Side-chain requirements of a nanobody directed at a SUMO family protein

The surface covered by the nanobody lay on a fungal SUMO family protein, where the edge of a β-sheet ran beside a helix and aromatic side chains sat among lysines and arginines. All structures and binding outcomes were computed, and none was measured.

Target sequence: MSDTENTGGSPPAAEAGPKEEKGTHINVKVSDGTQEVFFKVKRNTKFRRLMEAFAKRQGTSPDTMRFLVDGGRVHADQTPEDLDMDDGDTIEAHRAQIGGCL

Starting nanobody: EVQLVESGGGLVQPGGSLRLSCTASGMRFPIRGMGWYRQAPGNQRELAATISSGGSTIYADSVKGRFTISRDKNTVYLQMNSLKPEDTAVYYCHLLLEYSDDIYLMYWGQGTQVTVSS

Residues were numbered sequentially along each chain, without an antibody numbering scheme, and every mutation was in the binder. The starting design, which served as the first lead, paired the backbone of its CDR3 loop with target Phe38, Lys40 and Lys42 and reached across to the helix carrying Arg49, Ala53 and Arg57.

1. Judged against the current lead, Tyr99 to Trp, Ile103 to Gly and Tyr107 to Gln conferred greatly diminished predicted binding. No reliable pose emerged. Tyr99 had touched target Ala53, Tyr107 had hydrogen-bonded to Arg57, and Ile103 had nestled among Phe39, Val41, Thr45, Arg49 and Leu50. Glycine plausibly left that pocket empty, although no mutation was isolated.

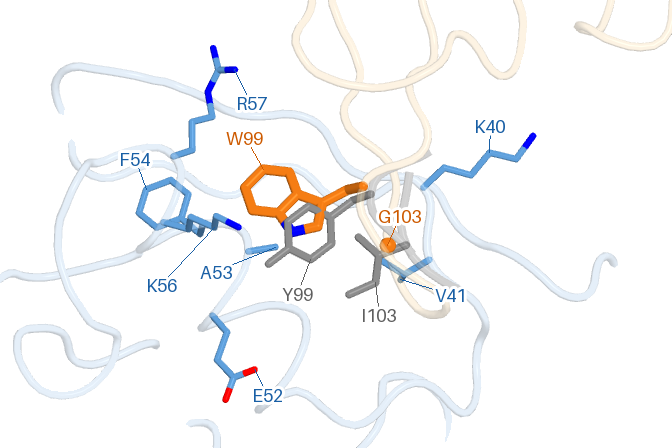
Tyr99 to Trp and Ile103 to Gly are overlaid on the earlier pose near target Val41 and Ala53, with old side chains gray, new ones orange and target residues blue. Throughout, dashed lines are the polar contacts of just the one model drawn; the text follows the consensus of the predictions, so the two can differ.

2. Introducing Leu105 to Phe and Met106 to Gln greatly increased predicted affinity. Leu105 had rested on target Phe39 alone, whereas phenylalanine also reached Val37, Ala53 and Arg57, apparently filling the groove between strand and helix. Gln106 kept methionine's backbone pairing with target Phe38 and added hydrogen bonds to Asn27 and the Phe39 backbone. As the pose shifted, binder Phe29 met target Lys56, while binder Asp101 lost its salt bridge to Arg49 and binder Trp108 left Phe38. Both mutations entered the lead, their contributions unseparated.

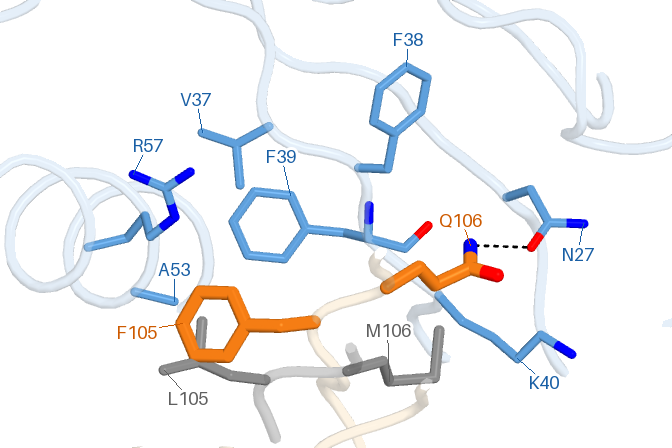
Leu105 to Phe and Met106 to Gln are shown with target Asn27, Val37, Phe39 and Arg57.

3. For Gly33 to Ser, Tyr99 to Phe and Tyr104 to Phe, the predicted consequence was improved binding. In an adjusted pose, Phe99 extended tyrosine's contact with target Ala53 to Glu52 and Lys56, perhaps lying closer without the hydroxyl. Phe104 preserved the contacts with target His25 and Lys40, and position 33, in CDR1, made no steady contact before or after. Binder Gln106 lost its Phe39 hydrogen bond and Lys40 packing. All three mutations were carried forward, and none could be credited alone.

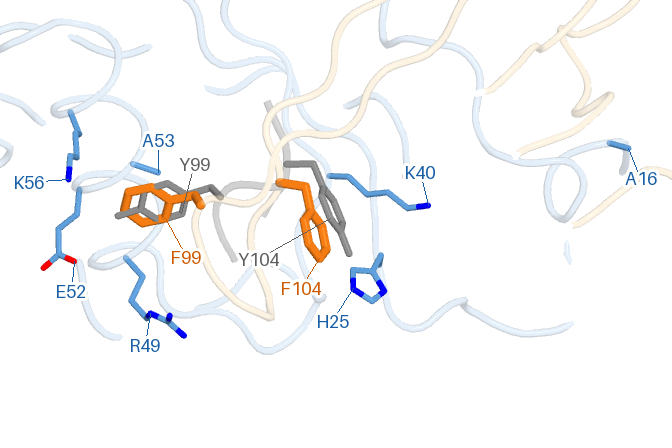
Tyr99 to Phe and Tyr104 to Phe are shown with target His25, Lys40, Glu52, Ala53 and Lys56.

4. Taken together, Leu96 to Phe, Phe99 to Ser and Asp101 to Tyr were predicted to be far worse. The complex could not be modelled confidently. Leu96 had lain against target Lys40, and Asp101 had only grazed Lys42 and Arg49. Serine was probably too small to replace the ring on the helix, though the other mutations may have contributed.

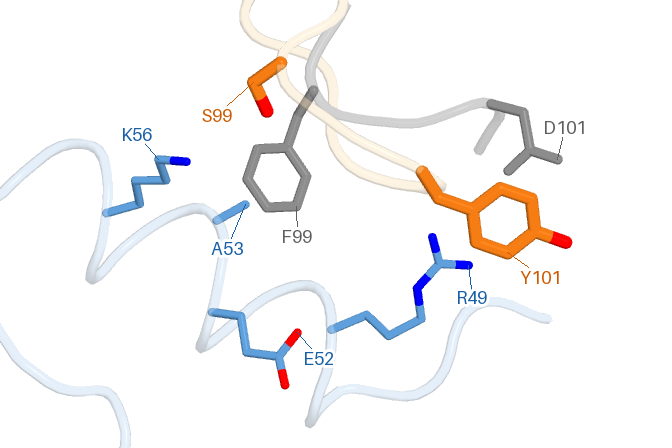
Phe99 to Ser and Asp101 to Tyr are overlaid on the earlier pose near target Arg49, Ala53 and Lys56.

5. The Asp102 to Phe mutant behaved in the models as a severely compromised binder. No dependable pose was found. Aspartate had paired with the backbone of target Lys42, hydrogen-bonded to Thr45 and formed a salt bridge with Arg49. A bulky, nonpolar ring presumably suited this polar site poorly.

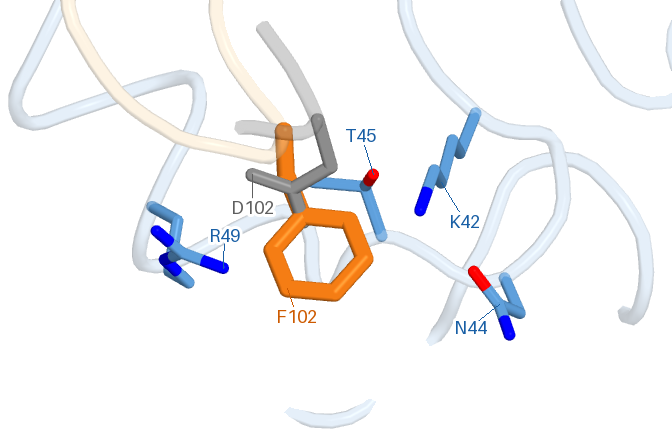
Asp102 to Phe is overlaid on the earlier pose beside target Lys42, Thr45 and Arg49.

6. The effect of Phe29 to Met, Ile103 to Leu and Phe105 to His was to reduce predicted binding sharply. The pose became uncertain. Phe29 had covered target Lys56, while the other two residues had flanked Phe39. Leucine's different branching or histidine's polarity may have spoiled that packing.

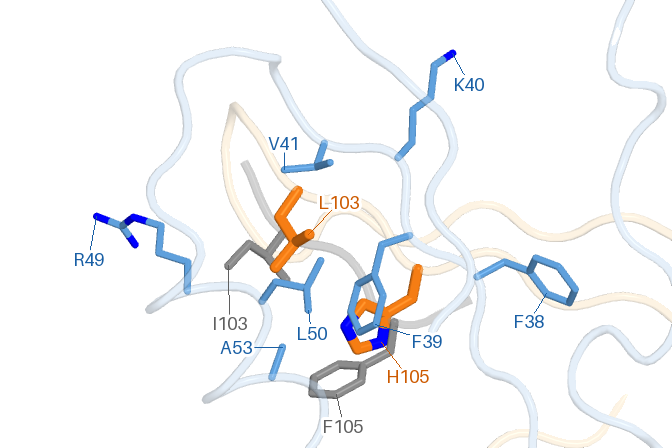
Ile103 to Leu and Phe105 to His are shown with target Phe39, Leu50 and Ala53.

7. Relative to the current lead, Asp102 to Gly and Ile103 to Pro conferred much weaker predicted binding. The binder adopted a different pose, leaving the contacts around target Lys42 and Phe39 for a Gly102 backbone hydrogen bond to Arg66, which Pro103 merely brushed. Removing both original side chains probably unanchored the loop.

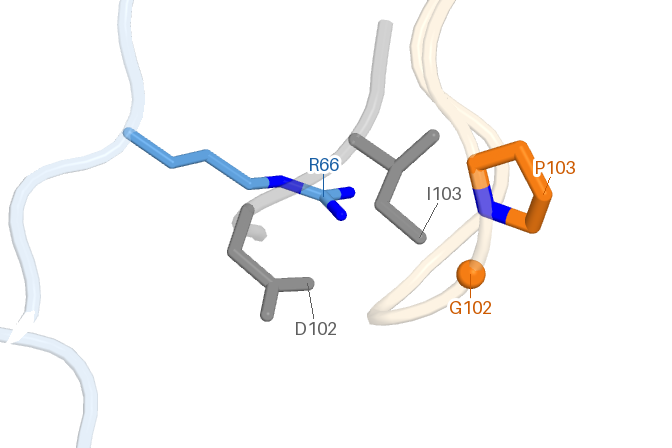
Asp102 to Gly and Ile103 to Pro are shown near target Arg66, with the old binder laid onto the new pose.

8. Introducing Leu96 to Phe and Phe99 to Tyr decreased predicted affinity. Position 96 still packed against target Lys40, but in the shifted pose tyrosine retained only Ala53, losing Glu52 and Lys56. This suggested that the hydroxyl was unfavorable, although a cost from Phe96 could not be excluded.

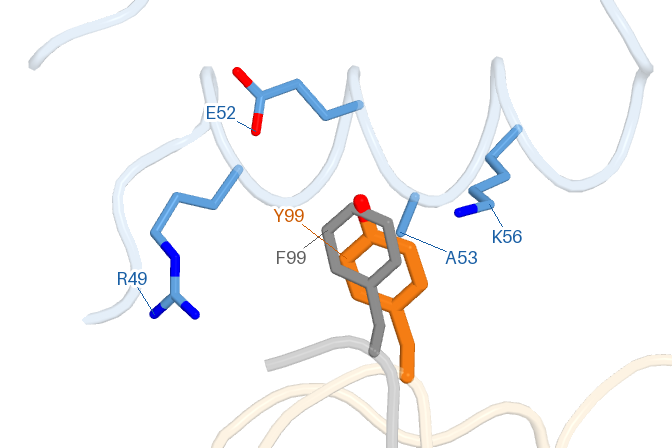
Phe99 to Tyr is shown with target Glu52, Ala53 and Lys56.

9. With Asp102 to Lys, Phe104 to Gly and Phe105 to Leu, predicted binding worsened greatly. No credible pose remained. Lysine put a positive charge where aspartate had met target Arg49, glycine removed the ring lying on His25 and Lys40, and leucine shrank the side chain in the groove. Any of these could have been responsible.

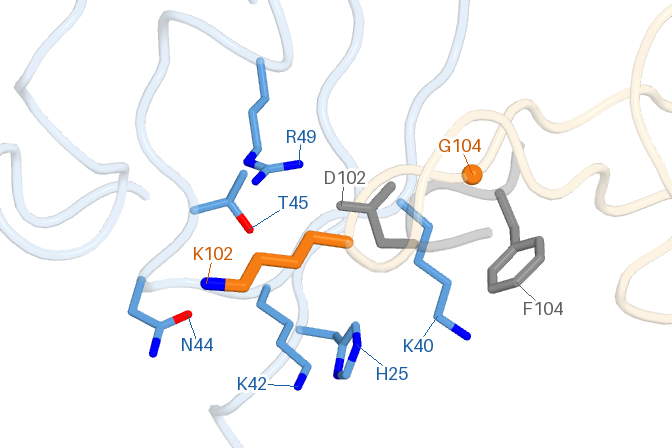
Asp102 to Lys and Phe104 to Gly are shown with target His25, Lys40, Lys42 and Arg49.

10. The combination of Phe99 to Thr, Ser100 to Ala and Asp102 to Gly was, by computation, far worse. The binder could not be placed reliably. Ser100 and Asp102 had both bonded to target Arg49, and neither replacement side chain could do so, while threonine offered the helix much less surface than phenylalanine.

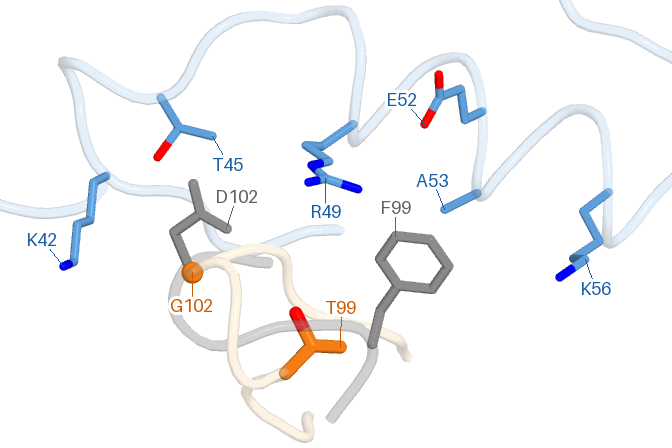
Phe99 to Thr and Asp102 to Gly are shown with target Thr45, Arg49, Ala53 and Lys56.

11. The Asp102 to Glu mutant was modelled as roughly equivalent to the current lead. With a shift in pose, the longer acid kept the backbone pairing with target Lys42 and the salt bridge to Arg49 but lost Thr45. That hydrogen bond therefore seemed dispensable. Aspartate was retained.

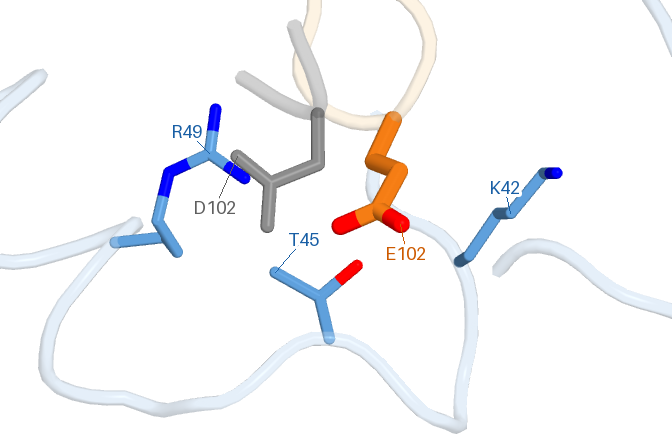
Asp102 to Glu is shown with target Lys42, Thr45 and Arg49.

12. The effect of Tyr107 to Asp was to strengthen predicted binding. Tyrosine by now made only glancing contact with target Arg57, whereas aspartate formed a salt bridge, the likely source of the gain. As the pose adjusted, binder Gln106 recovered its Phe39 hydrogen bond and Lys40 packing, and binder Arg28 lost a hydrogen bond to the Arg57 backbone. This mutant became the current lead.

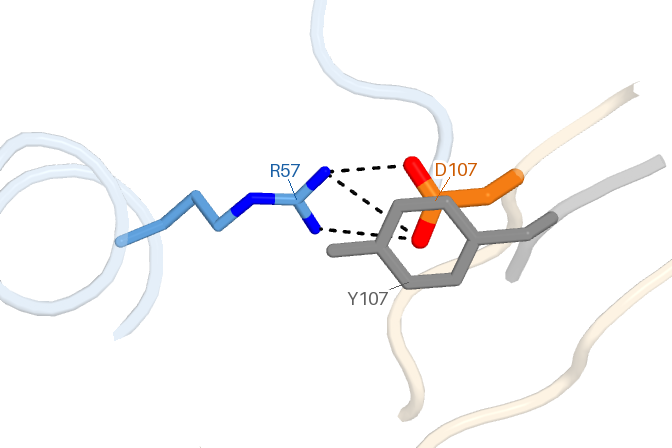
Tyr107 to Asp is shown with target Arg57.

13. Judged against the current lead, Phe99 to Leu conferred greatly diminished predicted binding. Leucine scarcely reached target Ala53 and lost Glu52 and Lys56, although the shifted pose brought binder Ile103 against Val41. Hydrophobicity alone appeared insufficient without the broad, flat ring.

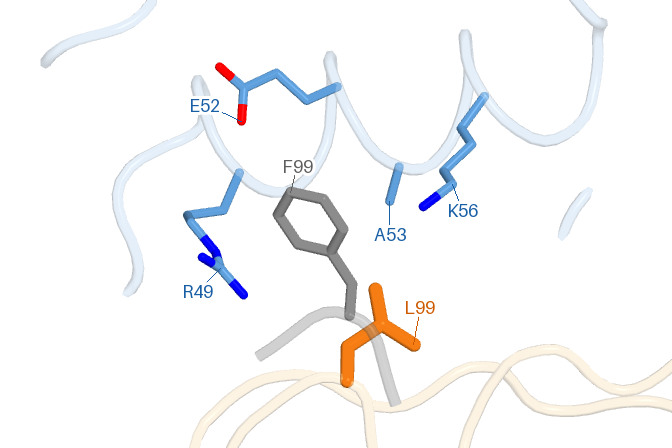
Phe99 to Leu is shown with target Glu52, Ala53 and Lys56.

14. Introducing Ile103 to Pro and Phe105 to Glu sharply decreased predicted affinity. No trustworthy pose resulted. Both original residues had packed against target Phe39. Proline may have distorted the paired backbone, and glutamate would have put a charge in a largely nonpolar groove.

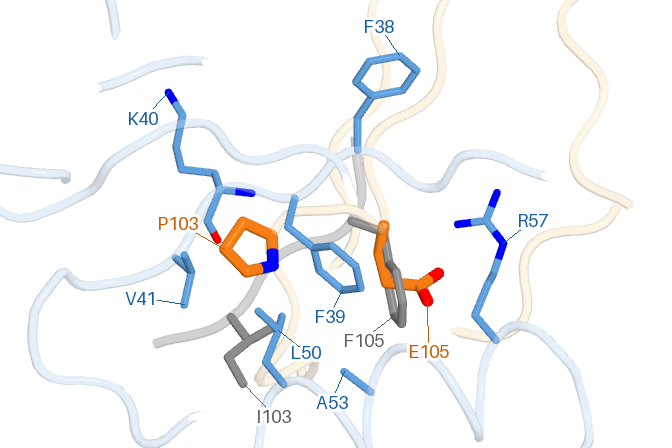
Ile103 to Pro and Phe105 to Glu are overlaid on the earlier pose near target Phe39, Leu50 and Ala53.

15. For Asp102 to Thr, predicted binding held about level. Threonine lost the salt bridge to target Arg49 but kept the Lys42 backbone pairing and the Thr45 hydrogen bond, and binder Ile103 gained Val41 as the pose moved. A negative charge thus seemed optional here. The lead was unchanged.

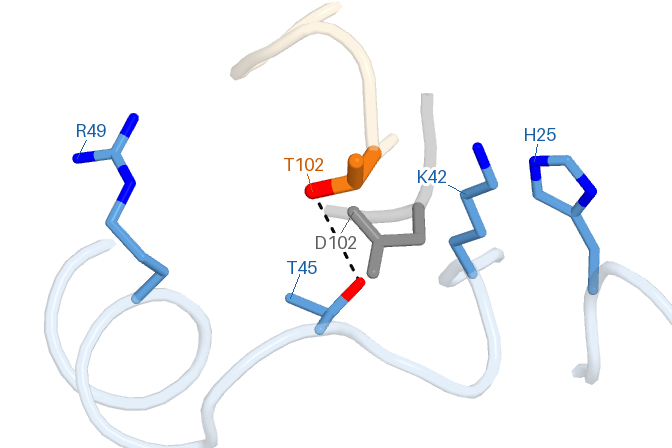
Asp102 to Thr is shown with target Lys42, Thr45 and Arg49.

16. In a word, the prediction for Phe99 to Met was worse. Methionine held target Ala53 but not Glu52 or Lys56. In the shifted pose, binder Ile103 exchanged Leu50 for Val41, and binder Asp102 added a backbone hydrogen bond to Thr45. The penalty was smaller than with leucine, perhaps because the longer, flexible chain still reached the helix.

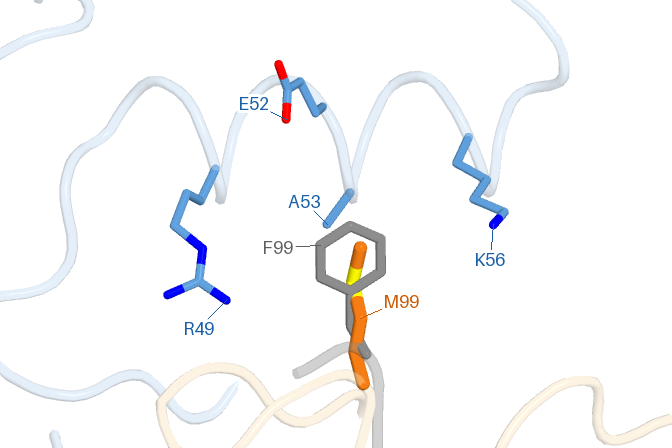
Phe99 to Met is shown with target Glu52, Ala53 and Lys56.

17. The mutant combining Phe99 to Ser and Asp102 to Asn was modelled as a severely compromised binder. Serine made only marginal contact with target Ala53, and asparagine kept Lys42 but lost both Thr45 and Arg49. The shifted pose brought binder Phe29 onto Arg57 and binder Ile103 onto Val41, while binder Gln106 stopped packing on Phe39. Losing the ring may have sufficed, so asparagine could not be judged separately.

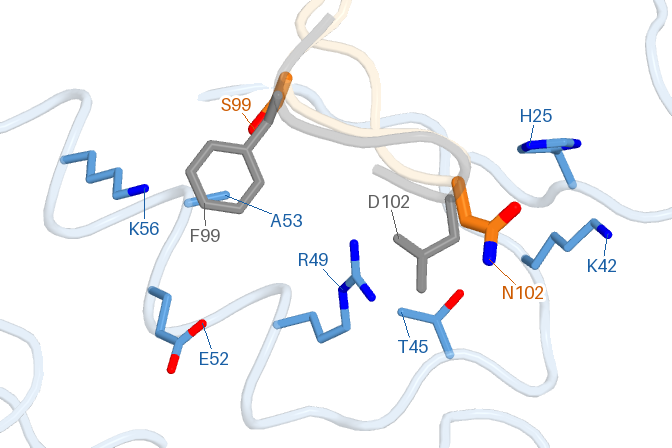
Phe99 to Ser and Asp102 to Asn are shown with target Thr45, Arg49, Ala53 and Lys56.

The best design overall was mutant 12, carrying Ser33, Phe99, Phe104, Phe105, Gln106 and Asp107. It had a confidently modelled interface and was predicted to bind far better than the starting nanobody.

Final nanobody: EVQLVESGGGLVQPGGSLRLSCTASGMRFPIRSMGWYRQAPGNQRELAATISSGGSTIYADSVKGRFTISRDKNTVYLQMNSLKPEDTAVYYCHLLLEFSDDIFFQDWGQGTQVTVSS

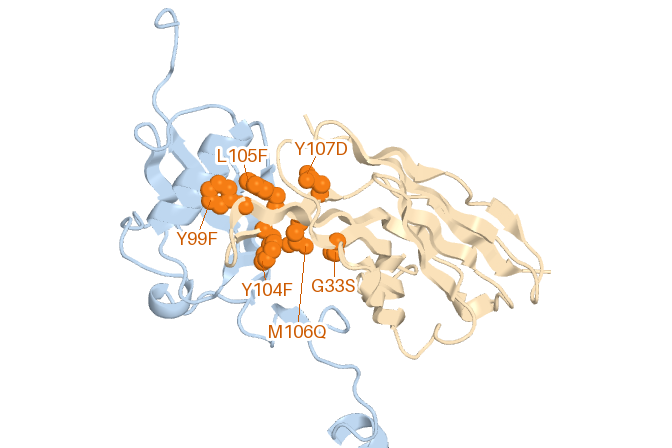
The final complex is shown with the target pale blue, the binder pale orange and side chains that differ from the start as orange spheres.

The predictions favored a CDR3 loop paired with target Phe38, Lys40 and Lys42 through the backbone of binder positions 106, 104 and 102. Single mutations supported phenylalanine at 99 against the target helix, an acid at 107 facing Arg57, and aspartate, glutamate or threonine at 102, each bonding to Thr45, Arg49 or both. Evidence from combined mutations pointed to isoleucine at 103 and phenylalanine at 105 around target Phe39, an aromatic ring at 104 over His25, and glutamine at 106 beside Asn27. The models argued against non-aromatic residues at 99 and phenylalanine at 102 and, less directly, against lysine at 102, glycine or proline at 103, and polar side chains at 105.